An arginine in a loop is the most distinctive residue of this site on UPF0234 protein HYT90_04135, from unclassified Candidatus Omnitrophota. The loop links a helix to a strand, and a nanobody binder spans all three. The binding effects and structures described here all come from computation, not from measurement.

Target sequence, possibly a single domain: MSDAHSFDIVSKVNLQELRNALQQAQKEVATRFDFRGSRAGIAFEESPPVVKLTADQPAQLKGVLDVLQGKMAKRGVPLNAFRWDPPDTLPGGGAKQQGHLQQGLSTEHARDIVATIKALGLKVQPRIDGDAVRVSAKAIDDLQTVIQAVRAKGFPVPLQFENYR

Starting nanobody: QVQLAETGGGLVQPGGARTLSCAASESISSFSSMGWYRQAPGKPRELVAEITSEGSTEYGDSLKGRFTISRDNAANTVNLQMNNLAPEDTALYYCNAKRLTPLEYRPYWGQGTQVTVSS

A model of the two together, with the target as the first chain:
Amino acid sequence: MSDAHSFDIVSKVNLQELRNALQQAQKEVATRFDFRGSRAGIAFEESPPVVKLTADQPAQLKGVLDVLQGKMAKRGVPLNAFRWDPPDTLPGGGAKQQGHLQQGLSTEHARDIVATIKALGLKVQPRIDGDAVRVSAKAIDDLQTVIQAVRAKGFPVPLQFENYR
Amino acid sequence: QVQLAETGGGLVQPGGARTLSCAASESISSFSSMGWYRQAPGKPRELVAEITSEGSTEYGDSLKGRFTISRDNAANTVNLQMNNLAPEDTALYYCNAKRLTPLEYRPYWGQGTQVTVSS
Repeated sequence: MSDAHSFDIVSKVNLQELRNALQQAQKEVATRFDFRGSRAGIAFEESPPVVKLTADQPAQLKGVLDVLQGKMAKRGVPLNAFRWDPPDTLPGGGAKQQGHLQQGLSTEHARDIVATIKALGLKVQPRIDGDAVRVSAKAIDDLQTVIQAVRAKGFPVPLQFENYR
Repeated sequence: QVQLAETGGGLVQPGGARTLSCAASESISSFSSMGWYRQAPGKPRELVAEITSEGSTEYGDSLKGRFTISRDNAANTVNLQMNNLAPEDTALYYCNAKRLTPLEYRPYWGQGTQVTVSS
């Protein structure tokens, strides 16, 4: 048994709440007066997990995105769960945009988290473990400092701290 | 690919009546709703009438009472009965169908049929 304490840093998105937010957004886009007479639409593909937005023009596309993000916020789904490509305009005057769901820590984000922790100069041992980062230390106060520093860094993905030992 | 075909347009005298019909390349029961929009020159496209797969109807604010939307599942059409037509009803009339599933919302549009009410 270890005499050290530990926790995991993970990135999780509640997929059921995301699907609920999408359905609410889709229903609003289908019925709202400023969208219902247009090409405005929302689709979600599951493999790979991608949201696809369509509209008659870029200004309307922003409106479709705002509806989706509003439903996500109401359901507690982090807006940074998606990484958005730049919007695209189509030759026929339409517009589209794709958002890529970020589930689990990427190798890049995991490495950035480890570097942030190491820069603190604390007696802590961060380790990449699959799509998570495990942090071990003898002092609980040092682990609390790590949590605060990682939160303050403002990573572009949702983060949870779990599996305390 | 979903295709929608409008028929029944043309020239009509003021006070006259006309029925527009929209045929779909798929069963109309596969859509969450179908309806009609219109666009007069220089004006934005506006809702005329919409009917859900469950039979609920909605009409544009200024059109209620003169126009009636209905489904004909046997003919696989959605029809718009227009009565007491006036010059302000002159427009290109578009059929619309909406598919709403747990994973997507997607609208479909026809090419339109012209209704012209001569003075």

Numbering is sequential along each chain and follows no antibody scheme. Initially the target arginine, R36, forms salt bridges with binder E50 and E58 in CDR2, while CDR3 lies against the helix and strand. Each variant is made from, and compared with, the best design so far, called the template.

## Variant 1: positions 103 and 104

When L103->Y + E104->T is applied to CDR3, contact with the target should strengthen. Binder L103 makes backbone hydrogen bonds to target Q26 and F44; the larger tyrosine instead rests against helix residues R19, L22 and Q23. Binder position 104 still touches target A43, T101 gains a backbone bond to target Q26, and Y105 leaves target G41. Better helix coverage may contribute, but this variant cannot separate the mutations. Both enter the template.

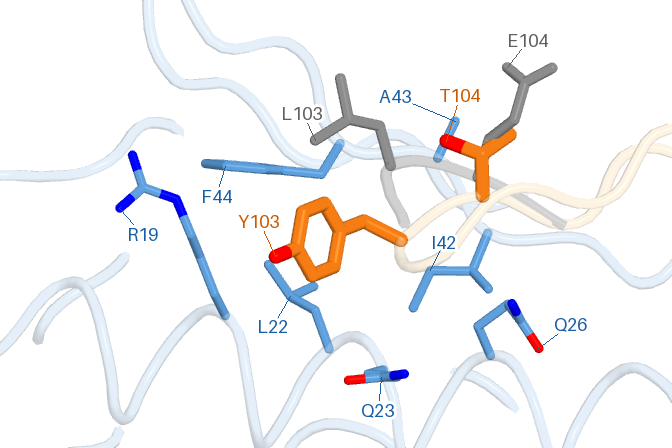
L103->Y + E104->T near target R19, L22, Q23 and A43, with old side chains gray, new ones orange and target residues blue. Dashes in these pictures mark polar contacts in a single prediction; the discussion ignores those that don't recur across predictions.

## Variant 2: position 107

In the model, P107->K appears to compromise binding severely and is discarded. This CDR3 proline sits against target R39 and A40, whereas the lysine variant has no reliable placement. Lost rigidity or repulsion from R39 could be responsible.

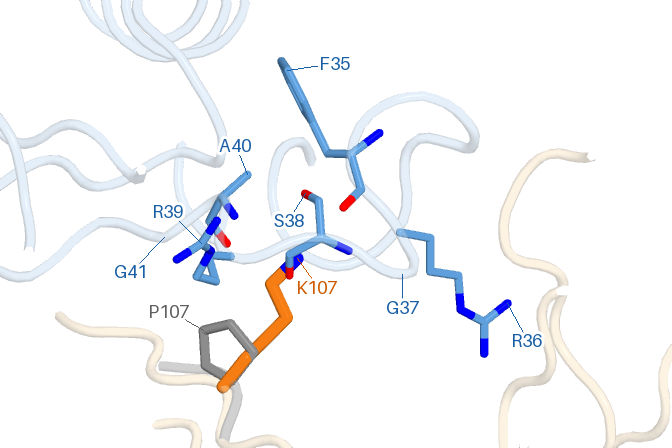
P107->K, overlaid on the template's pose, near target R39 and A40.

## Variant 3: position 103

The Y103->G variant is dropped, with far worse predicted binding. No dependable complex emerges, plausibly because glycine removes the ring covering target R19, L22 and Q23 and loosens CDR3.

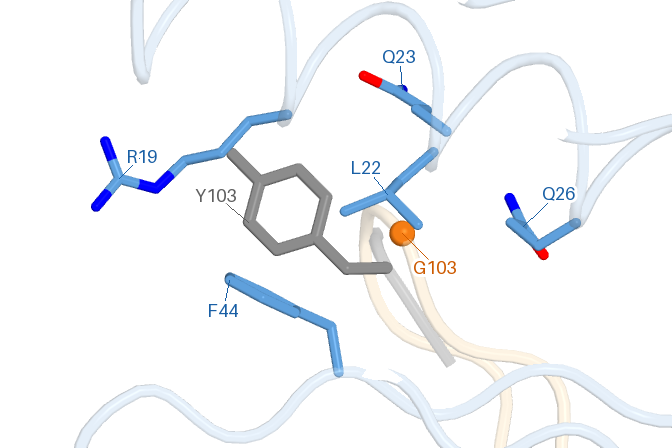
Y103->G beside target R19, L22 and Q23.

## Variant 4: position 58

With E58->Q, binding should weaken sharply, so the template stands. Glutamine is similar in size but cannot form the CDR2 glutamate's salt bridge to target R36. The binder's placement becomes uncertain, suggesting that the charge matters.

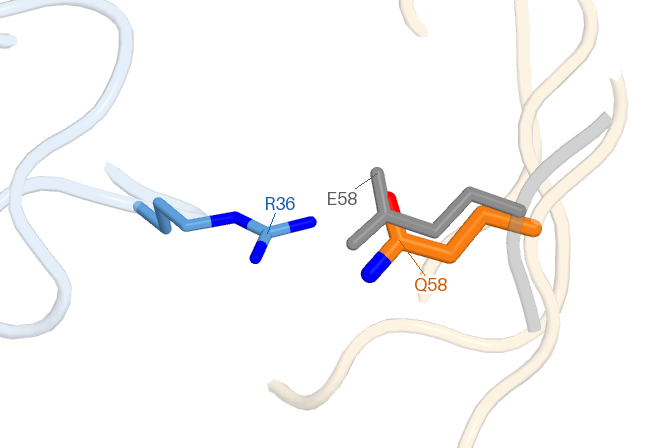
E58->Q beside target R36.

## Variant 5: position 104

By prediction, T104->I greatly impairs binding and is not retained. Threonine contacts target A43, while isoleucine yields no trustworthy pose. Both are beta-branched, so the added bulk or missing hydroxyl is the likelier cause.

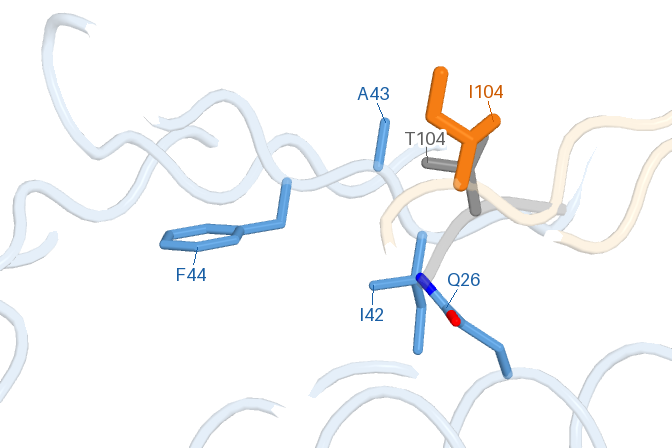
T104->I among target Q26, I42, A43 and F44.

## Variant 6: position 102

The P102->E variant is rejected, as it is expected to bind far worse. The CDR3 proline only grazes target L22, Q23 and Q26. Glutamate meets Q23 and bonds to Q26 through its backbone, while binder L100 loses contact with Q26. Proline may therefore matter more for loop shape than for direct contact.

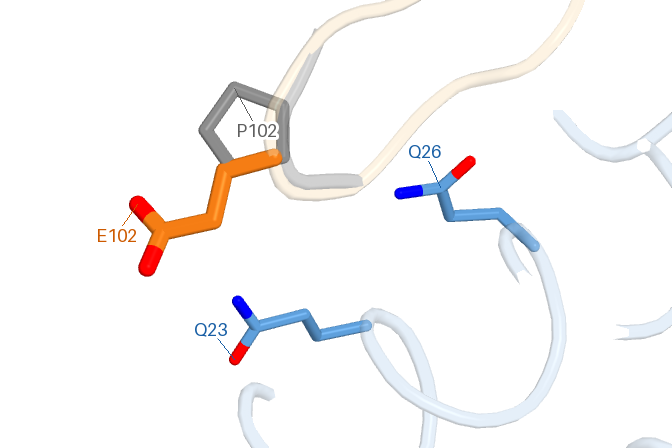
P102->E beside target Q23 and Q26.

## Variant 7: position 101

Once T101->Q is introduced, binding should strengthen, and this variant becomes the template. Either CDR3 residue bonds to target Q26 through its backbone. The gains lie nearby: binder Y103 adds a main-chain hydrogen bond with target F44, and binder Y105 regains target G41. Glutamine may act indirectly, seating the loop against the strand.

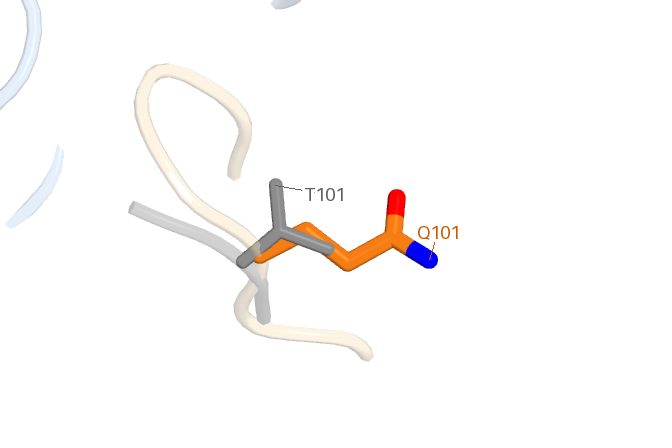
T101->Q, with no target residue near enough to draw.

## Variant 8: position 103

In the calculation, Y103->F appears to reduce binding, so tyrosine stays. Phenylalanine keeps target R19 and L22 and leans on F44, but loses Q23 and the main-chain bond to F44. Binder Y37 gains a bond to the target R36 backbone, apparently too little to compensate. The tyrosine hydroxyl may suit the polar Q23.

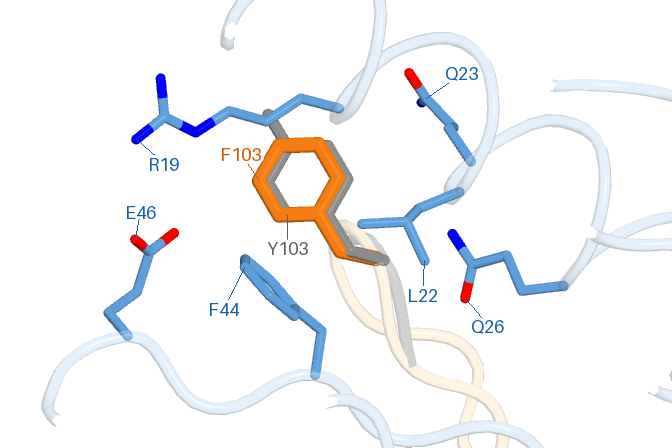
Y103->F near target R19, L22, Q23 and F44.

## Variant 9: position 98

The K98->R variant is kept as the template, with better predicted binding. Both CDR3 residues place a positive charge near target R36. Arginine also hydrogen-bonds to the target A30 backbone, as lysine does in the starting design but not in the preceding template. Its longer reach may secure that bond, although binder L100 loses its packing against target Q26.

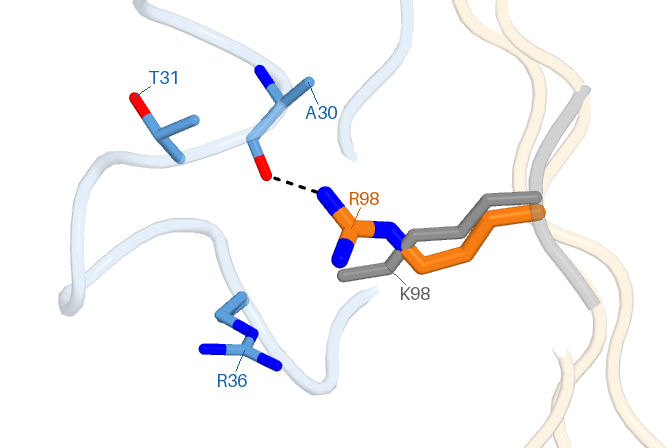
K98->R near target A30, T31 and R36.

## Variant 10: position 100

After L100->M, binding should persist about unchanged, and the template keeps leucine. This CDR3 leucine only brushes target Q26 and A30, whereas the flexible methionine settles against both. The added contact brings no evident benefit.

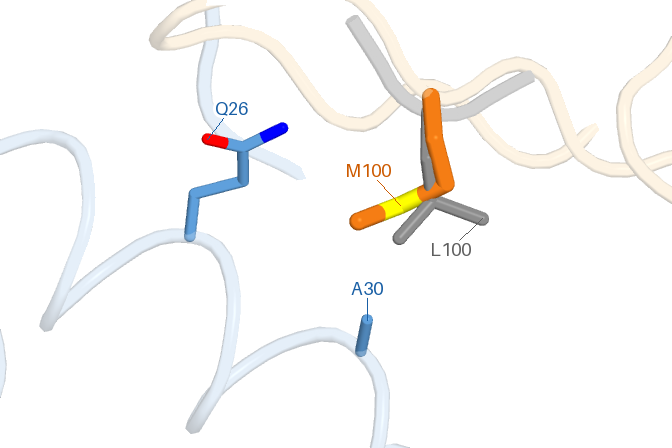
L100->M beside target Q26 and A30.

## Variant 11: positions 50 and 103

As modelled, E50->W + Y103->W appears to undermine binding badly, and neither mutation is kept. The pair removes a salt bridge to target R36 and enlarges the ring facing the helix, leaving no credible pose. Lost charge, crowding or both could explain this.

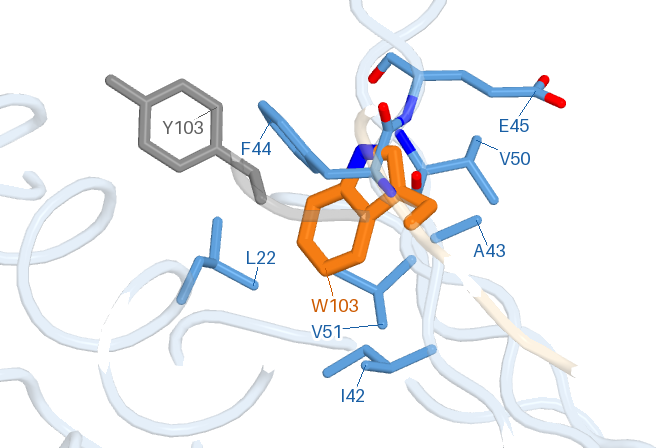
Y103->W, overlaid on the template's pose, near target L22, A43 and F44.

## Variant 12: position 101

The Q101->I variant is set aside, with much poorer computed binding. Glutamine makes just a backbone bond to target Q26, yet isoleucine leaves the complex unresolved. The contacts do not explain so large an effect.

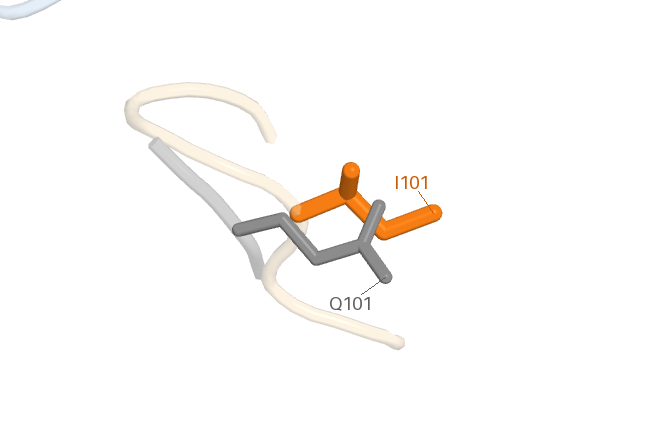
Q101->I, overlaid on the template's pose, with no target residue close enough to show.

## Variant 13: positions 58 and 104

When E58->W + T104->D is applied, binding should weaken drastically, so the template is unchanged. Binder E58 pairs with target R36, while binder T104 by now touches target A43 and hydrogen-bonds to Q26 and the F44 backbone. The variant cannot be placed reliably, and either mutation could be the cause.

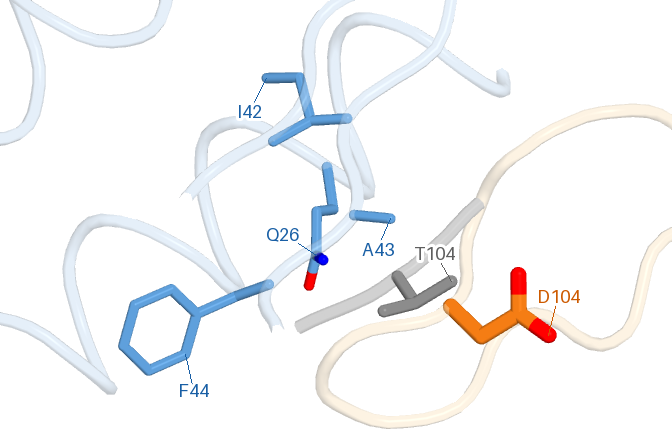
T104->D among target Q26, I42, A43 and F44.

## Variant 14: positions 103 and 104

The prediction for Y103->Q + T104->Y is a steep loss of binding, and the pair is discarded. No convincing pose remains. Glutamine removes the ring from target R19, L22 and Q23, and tyrosine may crowd target A43 and F44 where threonine fits, but their effects cannot be separated.

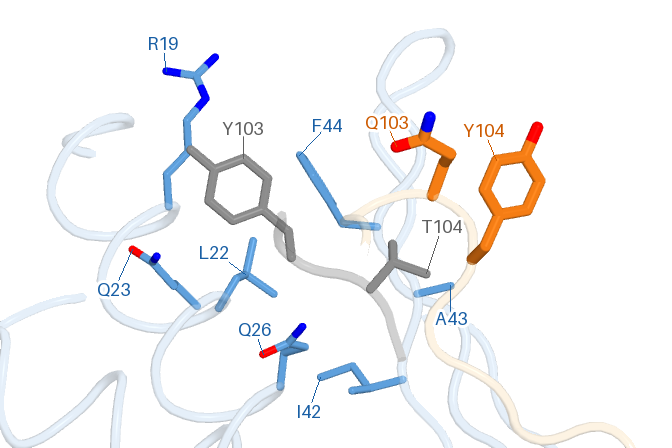
Y103->Q + T104->Y, overlaid on the template's pose, near target R19, L22, A43 and F44.

## Variant 15: position 106

The R106->S variant shows no clear predicted gain or loss and is not adopted. The CDR3 arginine merely skims target A43 and E45, and serine makes no lasting contact, suggesting a peripheral position.

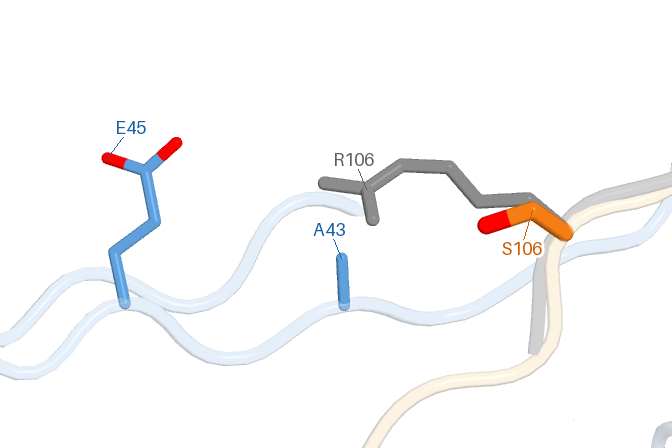
R106->S near target A43 and E45.

## Variant 16: position 103

With Y103->L, binding should weaken greatly, and tyrosine is retained. Leucine touches target R19 and F44 but gives up L22, Q23 and the main-chain bond to F44. Binder Y105 gains contact with target Q26, while binder T104 loses its bond there. This reversion isolates position 103 and supports the value of tyrosine in this template.

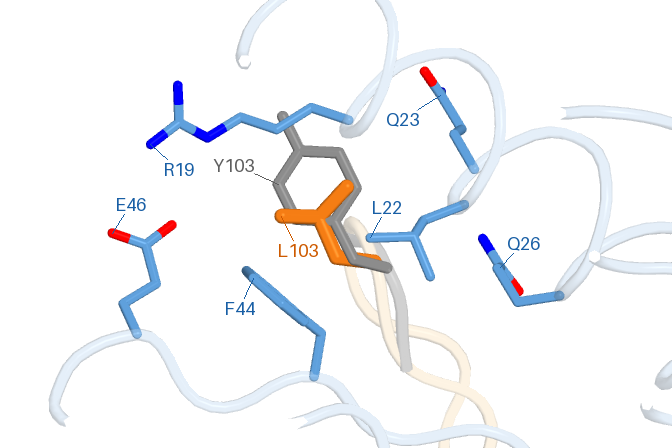
Y103->L near target R19, L22, Q23 and F44.

## Final design and target preferences

The best design is variant 9, carrying K98->R + T101->Q + L103->Y + E104->T. It is predicted to bind far better than the start, with a confidently modelled interface.

Final sequence: QVQLAETGGGLVQPGGARTLSCAASESISSFSSMGWYRQAPGKPRELVAEITSEGSTEYGDSLKGRFTISRDNAANTVNLQMNNLAPEDTALYYCNARRLQPYTYRPYWGQGTQVTVSS

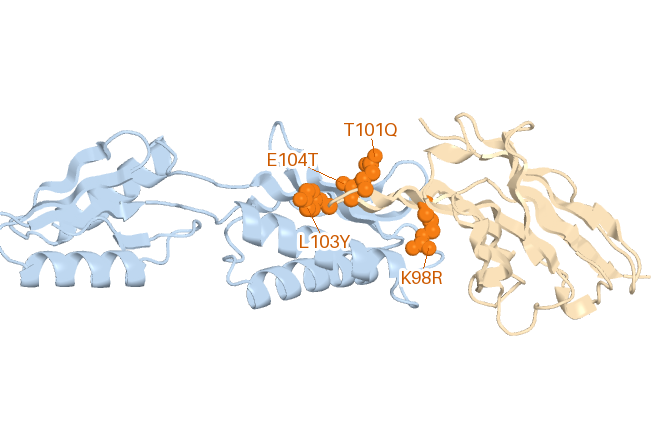
The final complex, with the target pale blue, the binder pale orange and side chains that differ from the start as orange spheres.

At the target loop, the predictions favor glutamates at binder positions 50 and 58 to pair with R36, supported by framework Y37, R45 and W109 around target G37. Along the helix, they favor binder R98 reaching the target A30 backbone and binder Y103 covering target R19, L22 and Q23. Phenylalanine serves less well at 103, and leucine or glycine far less well.

Along the strand, the preferred binder has a small, hydroxyl-bearing T104, with Y103 and Y105 making main-chain bonds to target F44 and I42. Binder Q101, P102 and P107 are also favored, possibly for shaping CDR3, while positions 100 and 106 each tolerate the one substitution tried. The predictions argue against neutralizing E58, replacing either proline with the charged residue tested, or placing isoleucine at 101 or 104.